# Swapping side chains on a minibinder for a DUF6998 protein

The binder covers a patch of loops, strands and helix on a DUF6998 domain-containing protein from Alphaproteobacteria. This surface is rich in arginine and lysine, with proline and leucine among them.

Target: MALKLSSKTNSQLLALIADCQNELRSRDVIQSANIVGDLAETYVCSALGLKRQGKSAKGVDAVGPDGTRYEIKGRRLTPWNKSRQLSALRGLDQKPFDVLAGVLFDERFQVQRAALIPYQVVRKRAGPMPRVNAHRFLLKDIVWDMPGVIDITDNVRKAEQAL

Starting 63-residue minibinder: MSASDDDDREWARELQAFMPEALRDPKKGRRLVGLLEDAIEEADDPEMRRRFEAILREYRRRQ

Computed backbone of the complex, before any changes:
Amino acid sequence: MALKLSSKTNSQLLALIADCQNELRSRDVIQSANIVGDLAETYVCSALGLKRQGKSAKGVDAVGPDGTRYEIKGRRLTPWNKSRQLSALRGLDQKPFDVLAGVLFDERFQVQRAALIPYQVVRKRAGPMPRVNAHRFLLKDIVWDMPGVIDITDNVRKAEQAL
Amino acid sequence: MSASDDDDREWARELQAFMPEALRDPKKGRRLVGLLEDAIEEADDPEMRRRFEAILREYRRRQ
Repeated sequence: MALKLSSKTNSQLLALIADCQNELRSRDVIQSANIVGDLAETYVCSALGLKRQGKSAKGVDAVGPDGTRYEIKGRRLTPWNKSRQLSALRGLDQKPFDVLAGVLFDERFQVQRAALIPYQVVRKRAGPMPRVNAHRFLLKDIVWDMPGVIDITDNVRKAEQAL
Repeated sequence: MSASDDDDREWARELQAFMPEALRDPKKGRRLVGLLEDAIEEADDPEMRRRFEAILREYRRRQ
């Protein structure tokens, strides 16, 4: 059944957003208001068999069977915001992770591209954000050409389709 | 204006803001230079390339 969104009030549209988010949450596809970040974690952990670290206030988002520590970040690209900036990386100089998993989504939340990025590539390319004691990383397309970066787009897309 | 130009504008502001620390600490100075050289090479917009080059020239002049 096709939805005719233009016939709905703002209140009806907000209720639909809430209902869709509640359904995704009931399926454990998302866990918070950060839909994009939650999708990235769900898909990457499923694709690579990682153990999600869940409620940890410290440490990384996931750990692999061999103990490799994964930080996982997603970015949704839209016509009104095409920035490749991932969320700020805190404590980067203390090597808080071994690998950054970055996932780009299109406007409709479909997986567009994904990479495993070694810590040394992240640290070299990340720029300081002096006022917030963090680092900025831009997930540009050139990153996929860098030594040690692994393209996991197909793996993440398979997880997306299976879930 | 392309999406990479918006990112580059924010990047230039952040690298400019990092300048005082880079001038005080040689390790941070080398990091600033590397980031600027990458930005210059990767910039699609000639105006943004010139901005990054200007930041690098300023750093080297004040060093």

All structures and outcomes here are computed, not measured. Every swap is made in the binder, on the best design so far, called the reference.

## Trial 1

Problem: Phe18, in binder helix 1, packs on target Pro128. What does Phe18Tyr do?

Solution: It ranks about the same. Tyrosine keeps Pro128 and reaches target Pro130, while binder Ala3 loses target Lys82. Either ring seems to suit the proline surface. The starting design remains the reference.

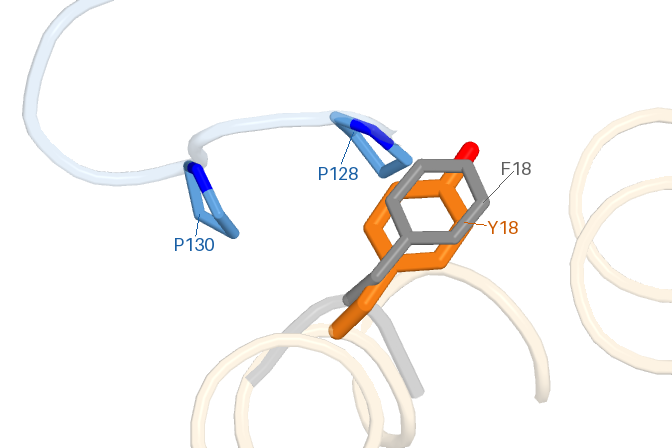
Phe18Tyr beside Pro128 and Pro130, with the old side chain gray, the new one orange and target residues blue. The close-ups each come from a single predicted structure, whose polar contacts are dashed; the text follows the consensus of the predictions, so the two can differ.

## Trial 2

Problem: Arg31, in binder helix 2, hydrogen-bonds to the backbone of target Arg123 and Ala126, despite Arg123's like charge. How does Arg31Gln fare?

Solution: It underperforms in silico. Glutamine only grazes the target, and binder Glu14 loses its salt bridge to target Arg136. Arginine's reach to the backbone probably outweighs any repulsion.

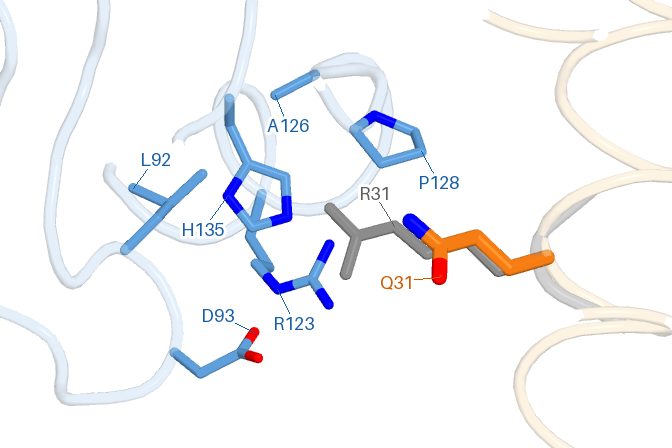
Arg31Gln with target Asp93, Arg123, Ala126 and Pro128.

## Trial 3

Problem: Ala3 rests against target Lys82. Glu42, in helix 2, forms salt bridges with target Arg125 and Lys140 and touches Ile142. What follows from Ala3Ile + Glu42Arg?

Solution: The pair ranks far worse, with no reliable placement on the target. Arginine facing positive charges is a plausible cause, though neither swap is isolated.

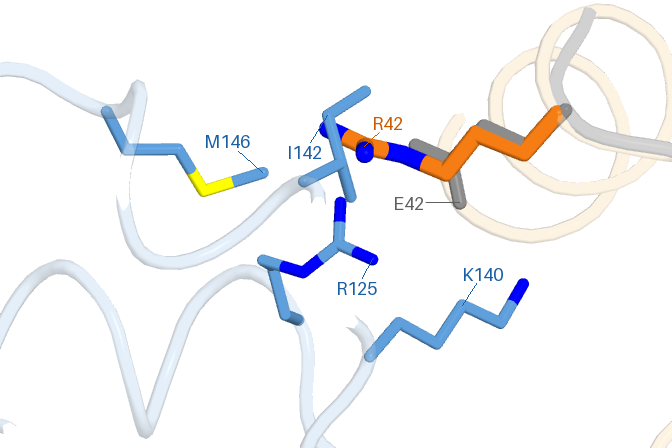
Glu42Arg, overlaid on the reference pose, near target Arg125, Lys140 and Ile142.

## Trial 4

Problem: Ala3 and Phe18 touch target Lys82 and Pro128, respectively. What about Ala3Tyr + Phe18Leu?

Solution: The predicted effect is negative. Tyr3 finds no lasting contact, Leu18 still meets Pro128, and binder Arg31 gains a hydrogen bond to target His135. These contacts do not reveal which swap is costly.

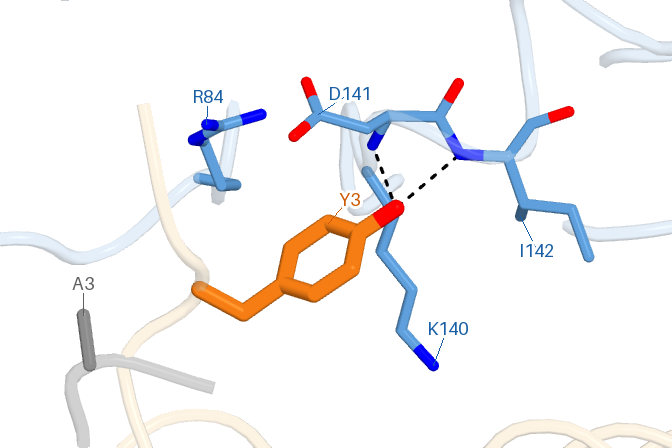
Ala3Tyr near target Arg84, Lys140 and Ile142, with the old binder overlaid on the new pose.

## Trial 5

Problem: How does Phe18Leu do alone, replacing the ring on target Pro128?

Solution: It is predicted to bind far worse, and its pose is uncertain. Aromatic faces stack well on proline, which leucine probably cannot match. Why adding Ala3Tyr softens the loss is unexplained.

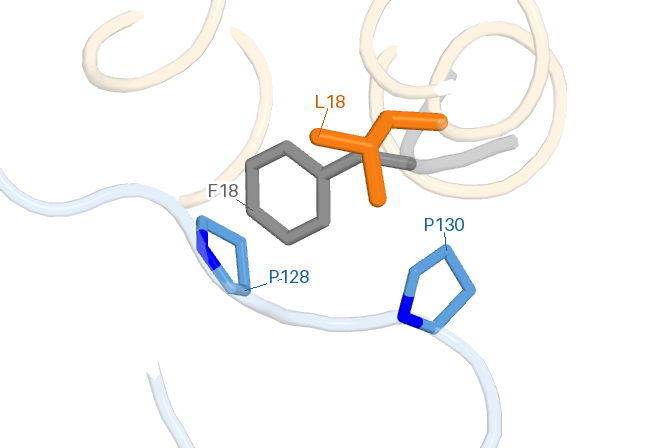
Phe18Leu beside target Pro128 and Pro130.

## Trial 6

Problem: Asp7, in helix 1, hydrogen-bonds to target Ser83 and the Arg84 backbone, and packs against Ser83 and Leu138. What does Asp7Lys change?

Solution: It ranks much worse, with no dependable pose. Lysine cannot accept hydrogen bonds as a carboxylate does, and its charge likely suits this basic loop poorly.

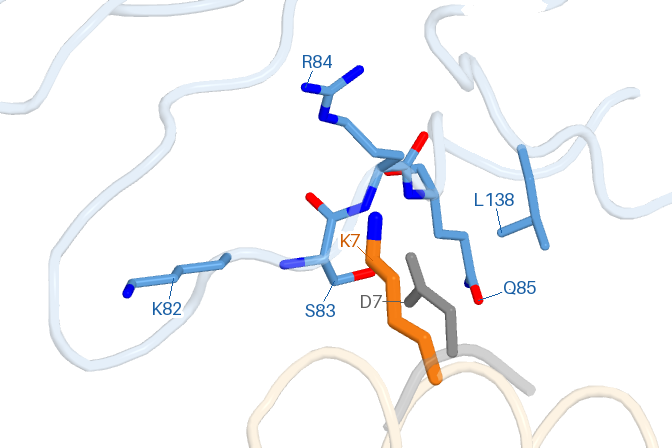
Asp7Lys, overlaid on the reference pose, near target Lys82, Ser83, Arg84 and Leu138.

## Trial 7

Problem: Glu42 pairs with target Arg125 and Lys140 and leans on Ile142. What is the effect of Glu42Leu?

Solution: It is expected to be a much weaker binder, and no convincing complex emerges. Leucine could in principle pack on Ile142, so the missing salt bridges are the likely cost.

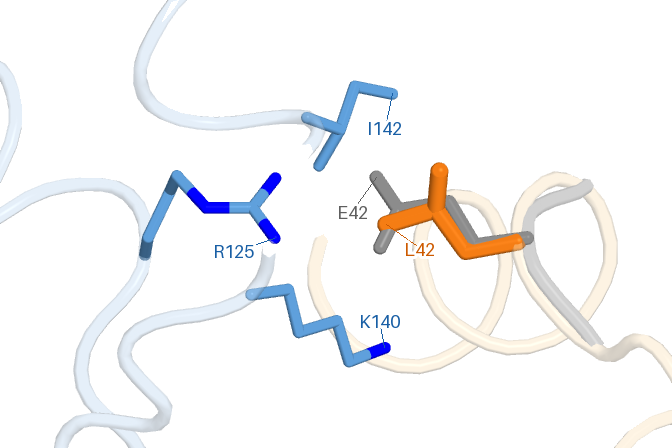
Glu42Leu, overlaid on the reference pose, near target Arg125, Lys140 and Ile142.

## Trial 8

Problem: Phe18 lies against target Pro128. How does Phe18Met compare?

Solution: It underperforms heavily in silico, leaving the pose in doubt. Methionine, like leucine, is hydrophobic but lacks a flat ring, suggesting that shape matters here.

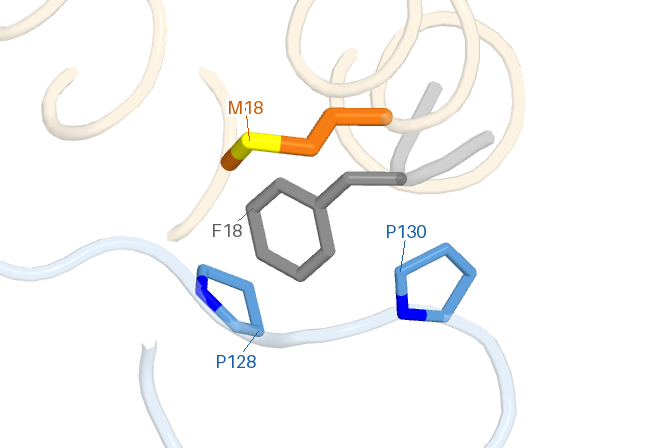
Phe18Met beside target Pro128 and Pro130.

## Trial 9

Problem: Ala3, at the start of helix 1, contacts target Lys82. What happens with Ala3Glu?

Solution: It ranks worse and cannot be placed with confidence. An acid beside lysine looks attractive, and the contacts do not explain the decline.

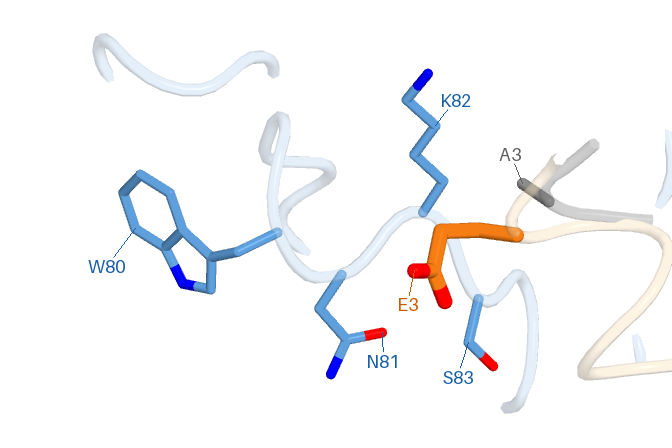
Ala3Glu near target Trp80, Asn81, Lys82 and Ser83.

## Trial 10

Problem: Asp7 holds the target's Ser83 loop, and Glu42 bridges target Arg125 and Lys140. How does Asp7Asn + Glu42Asp fare?

Solution: The predicted effect is strongly negative, with no trustworthy pose. One swap removes a charge and the other shortens an acid's reach; either or both could be responsible.

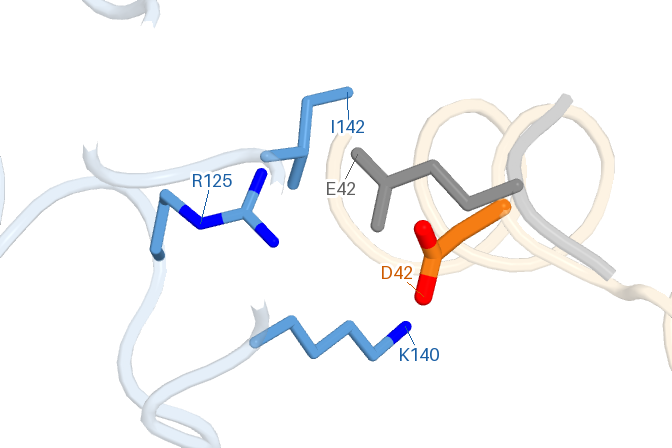
Glu42Asp, overlaid on the reference pose, near target Arg125, Lys140 and Ile142.

## Trial 11

Problem: Ala17, in helix 1, just brushes target Pro130. What does Ala17Val do?

Solution: Predicted binding is essentially unchanged, so the swap is not kept. Valine does pack on Pro130, but this contact apparently adds little.

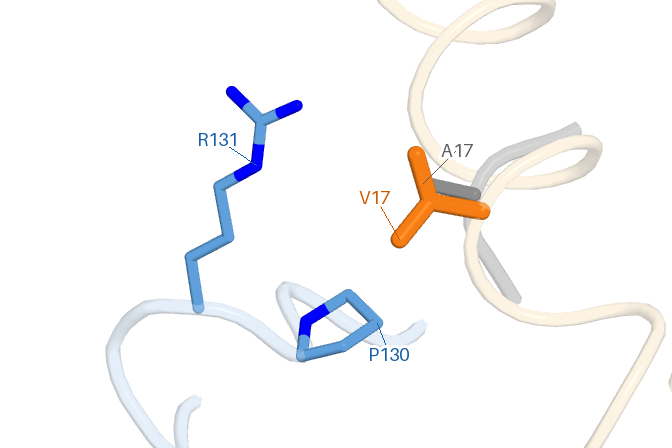
Ala17Val beside target Pro130 and Arg131.

## Trial 12

Problem: Leu35, in helix 2, packs against target Arg125. What comes of Leu35Lys?

Solution: It is predicted to bind much worse, without a credible pose. Leucine can lie along arginine's hydrocarbon stem, whereas lysine probably brings like charges together.

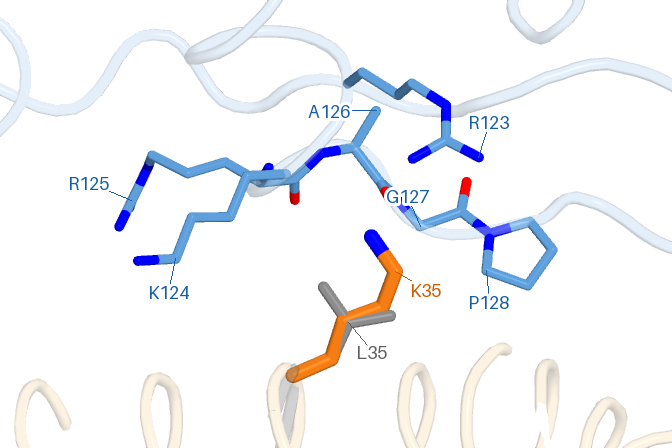
Leu35Lys, overlaid on the reference pose, near target Arg123, Lys124 and Arg125.

## Trial 13

Problem: Glu14, in helix 1, forms a salt bridge with target Arg136, and Phe18 covers Pro128. How does Glu14Tyr + Phe18Glu rank?

Solution: It ranks far worse, and its placement is unreliable. Trading the positions of acid and ring plausibly mismatches both, though their shares cannot be separated.

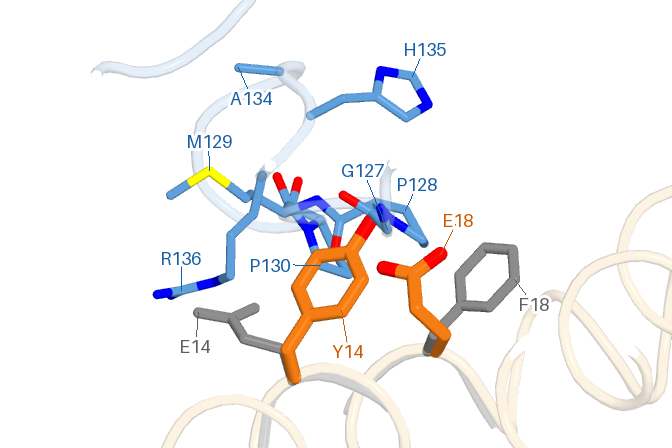
Glu14Tyr + Phe18Glu, overlaid on the reference pose, near target Pro128, Pro130 and Arg136.

## Trial 14

Problem: Glu14 pairs with target Arg136. What is the effect of Glu14Asp?

Solution: It outperforms the reference in silico. Aspartate keeps the salt bridge and also packs on target Pro130. The shorter acid may fit more snugly, with less flexibility to lose. This design becomes the reference.

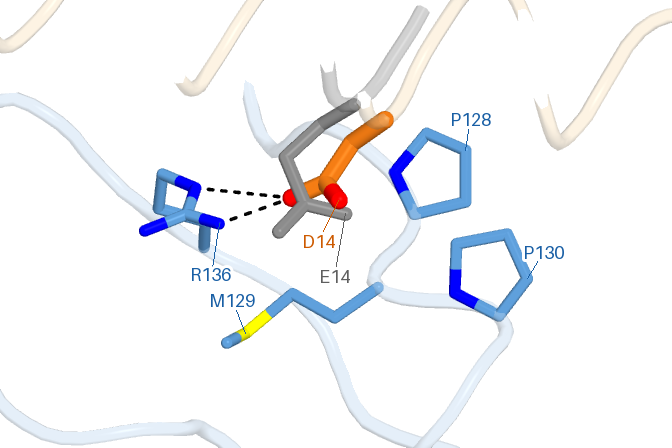
Glu14Asp with target Pro128, Met129, Pro130 and Arg136.

## Trial 15

Problem: In this reference, Trp11 of helix 1 touches target Ala126, Gly127, Arg136 and Leu138, while Phe18 meets Pro128 and Pro130. What does Trp11Met + Phe18Tyr do?

Solution: It is expected to be a stronger binder, and both swaps join Asp14 in the new reference. Met11 packs only on Leu138, Tyr18 retains the prolines, and binder Leu35 gains target Gly127. Less bulk at position 11 may let helix 2 settle closer. Phe18Tyr was neutral earlier, but neither swap is tested alone alongside Asp14, so the credit stays with the pair.

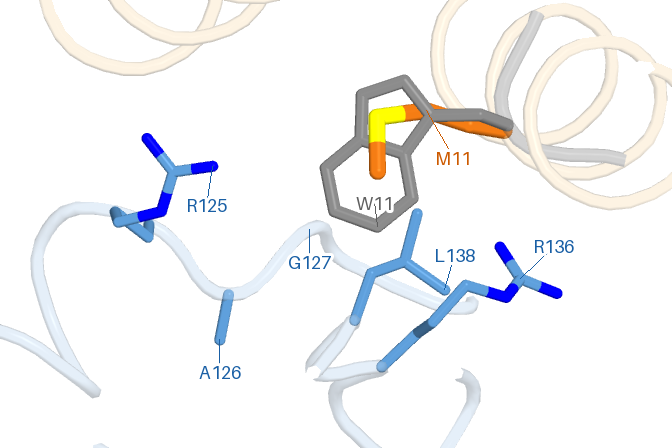
Trp11Met with target Ala126, Gly127, Arg136 and Leu138.

## Trial 16

Problem: Asp6, in helix 1, has no consistent contact with the target. What does Asp6Asn change?

Solution: The predicted effect is neutral, and the reference stands. Asparagine also stays clear of the target, which probably explains why losing this charge matters little.

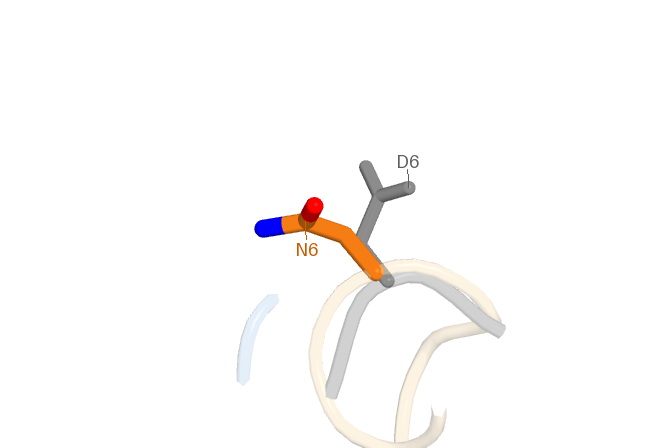
Asp6Asn, with no target residue close enough to be drawn.

## Trial 17

Problem: Asp14 forms a salt bridge with target Arg136 and packs on Pro130. How does Asp14Phe fare?

Solution: It ranks far worse, with no settled pose, and is dropped. A ring gives up the charge pairing and may crowd the site, consistent with the earlier variant carrying Tyr14.

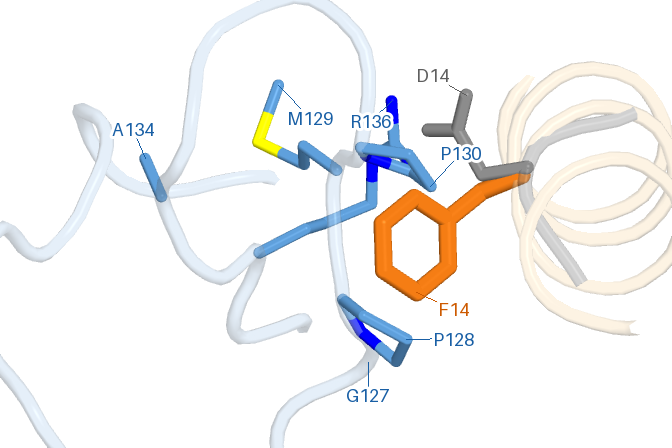
Asp14Phe, overlaid on the reference pose, near target Pro128, Pro130 and Arg136.

## What this target wants

The best design carries Trp11Met + Glu14Asp + Phe18Tyr. It ranks far better than the start, and its interface is predicted with confidence.

Final design: MSASDDDDREMARDLQAYMPEALRDPKKGRRLVGLLEDAIEEADDPEMRRRFEAILREYRRRQ

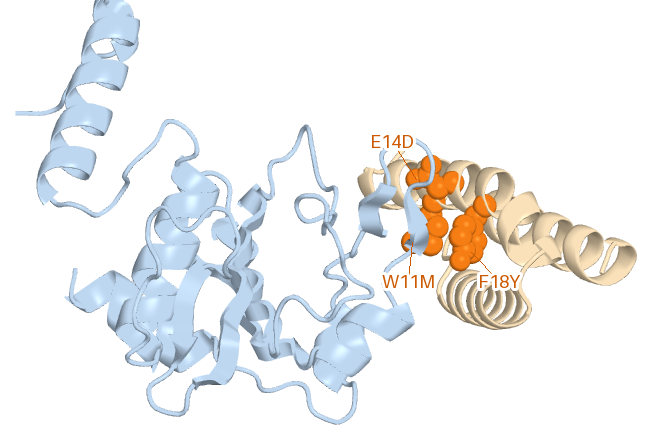
The whole final complex, with the target pale blue, the binder pale orange and the changed side chains as orange spheres.

On binder helix 1, the predictions favor Asp7 at the target's Ser83 loop and a short acid at position 14, facing target Arg136 together with the untested Glu10. They favor an aromatic ring at 18 over target Pro128 and Pro130, and Met11 against target Leu138, at least when paired with Tyr18. Alanine remains the best residue tried at 3, while positions 6 and 17 seem indifferent to mild swaps.

On helix 2, they favor Arg31, which reaches the target backbone and, in the final model, target Asp93. They also favor hydrophobic Leu35 along target Arg125, and Glu42 between target Arg125 and Lys140.

The predictions argue against lysine at 7 or 35, a ring at 14, a non-aromatic residue at 18, glutamine at 31 and loss of the acid at 42.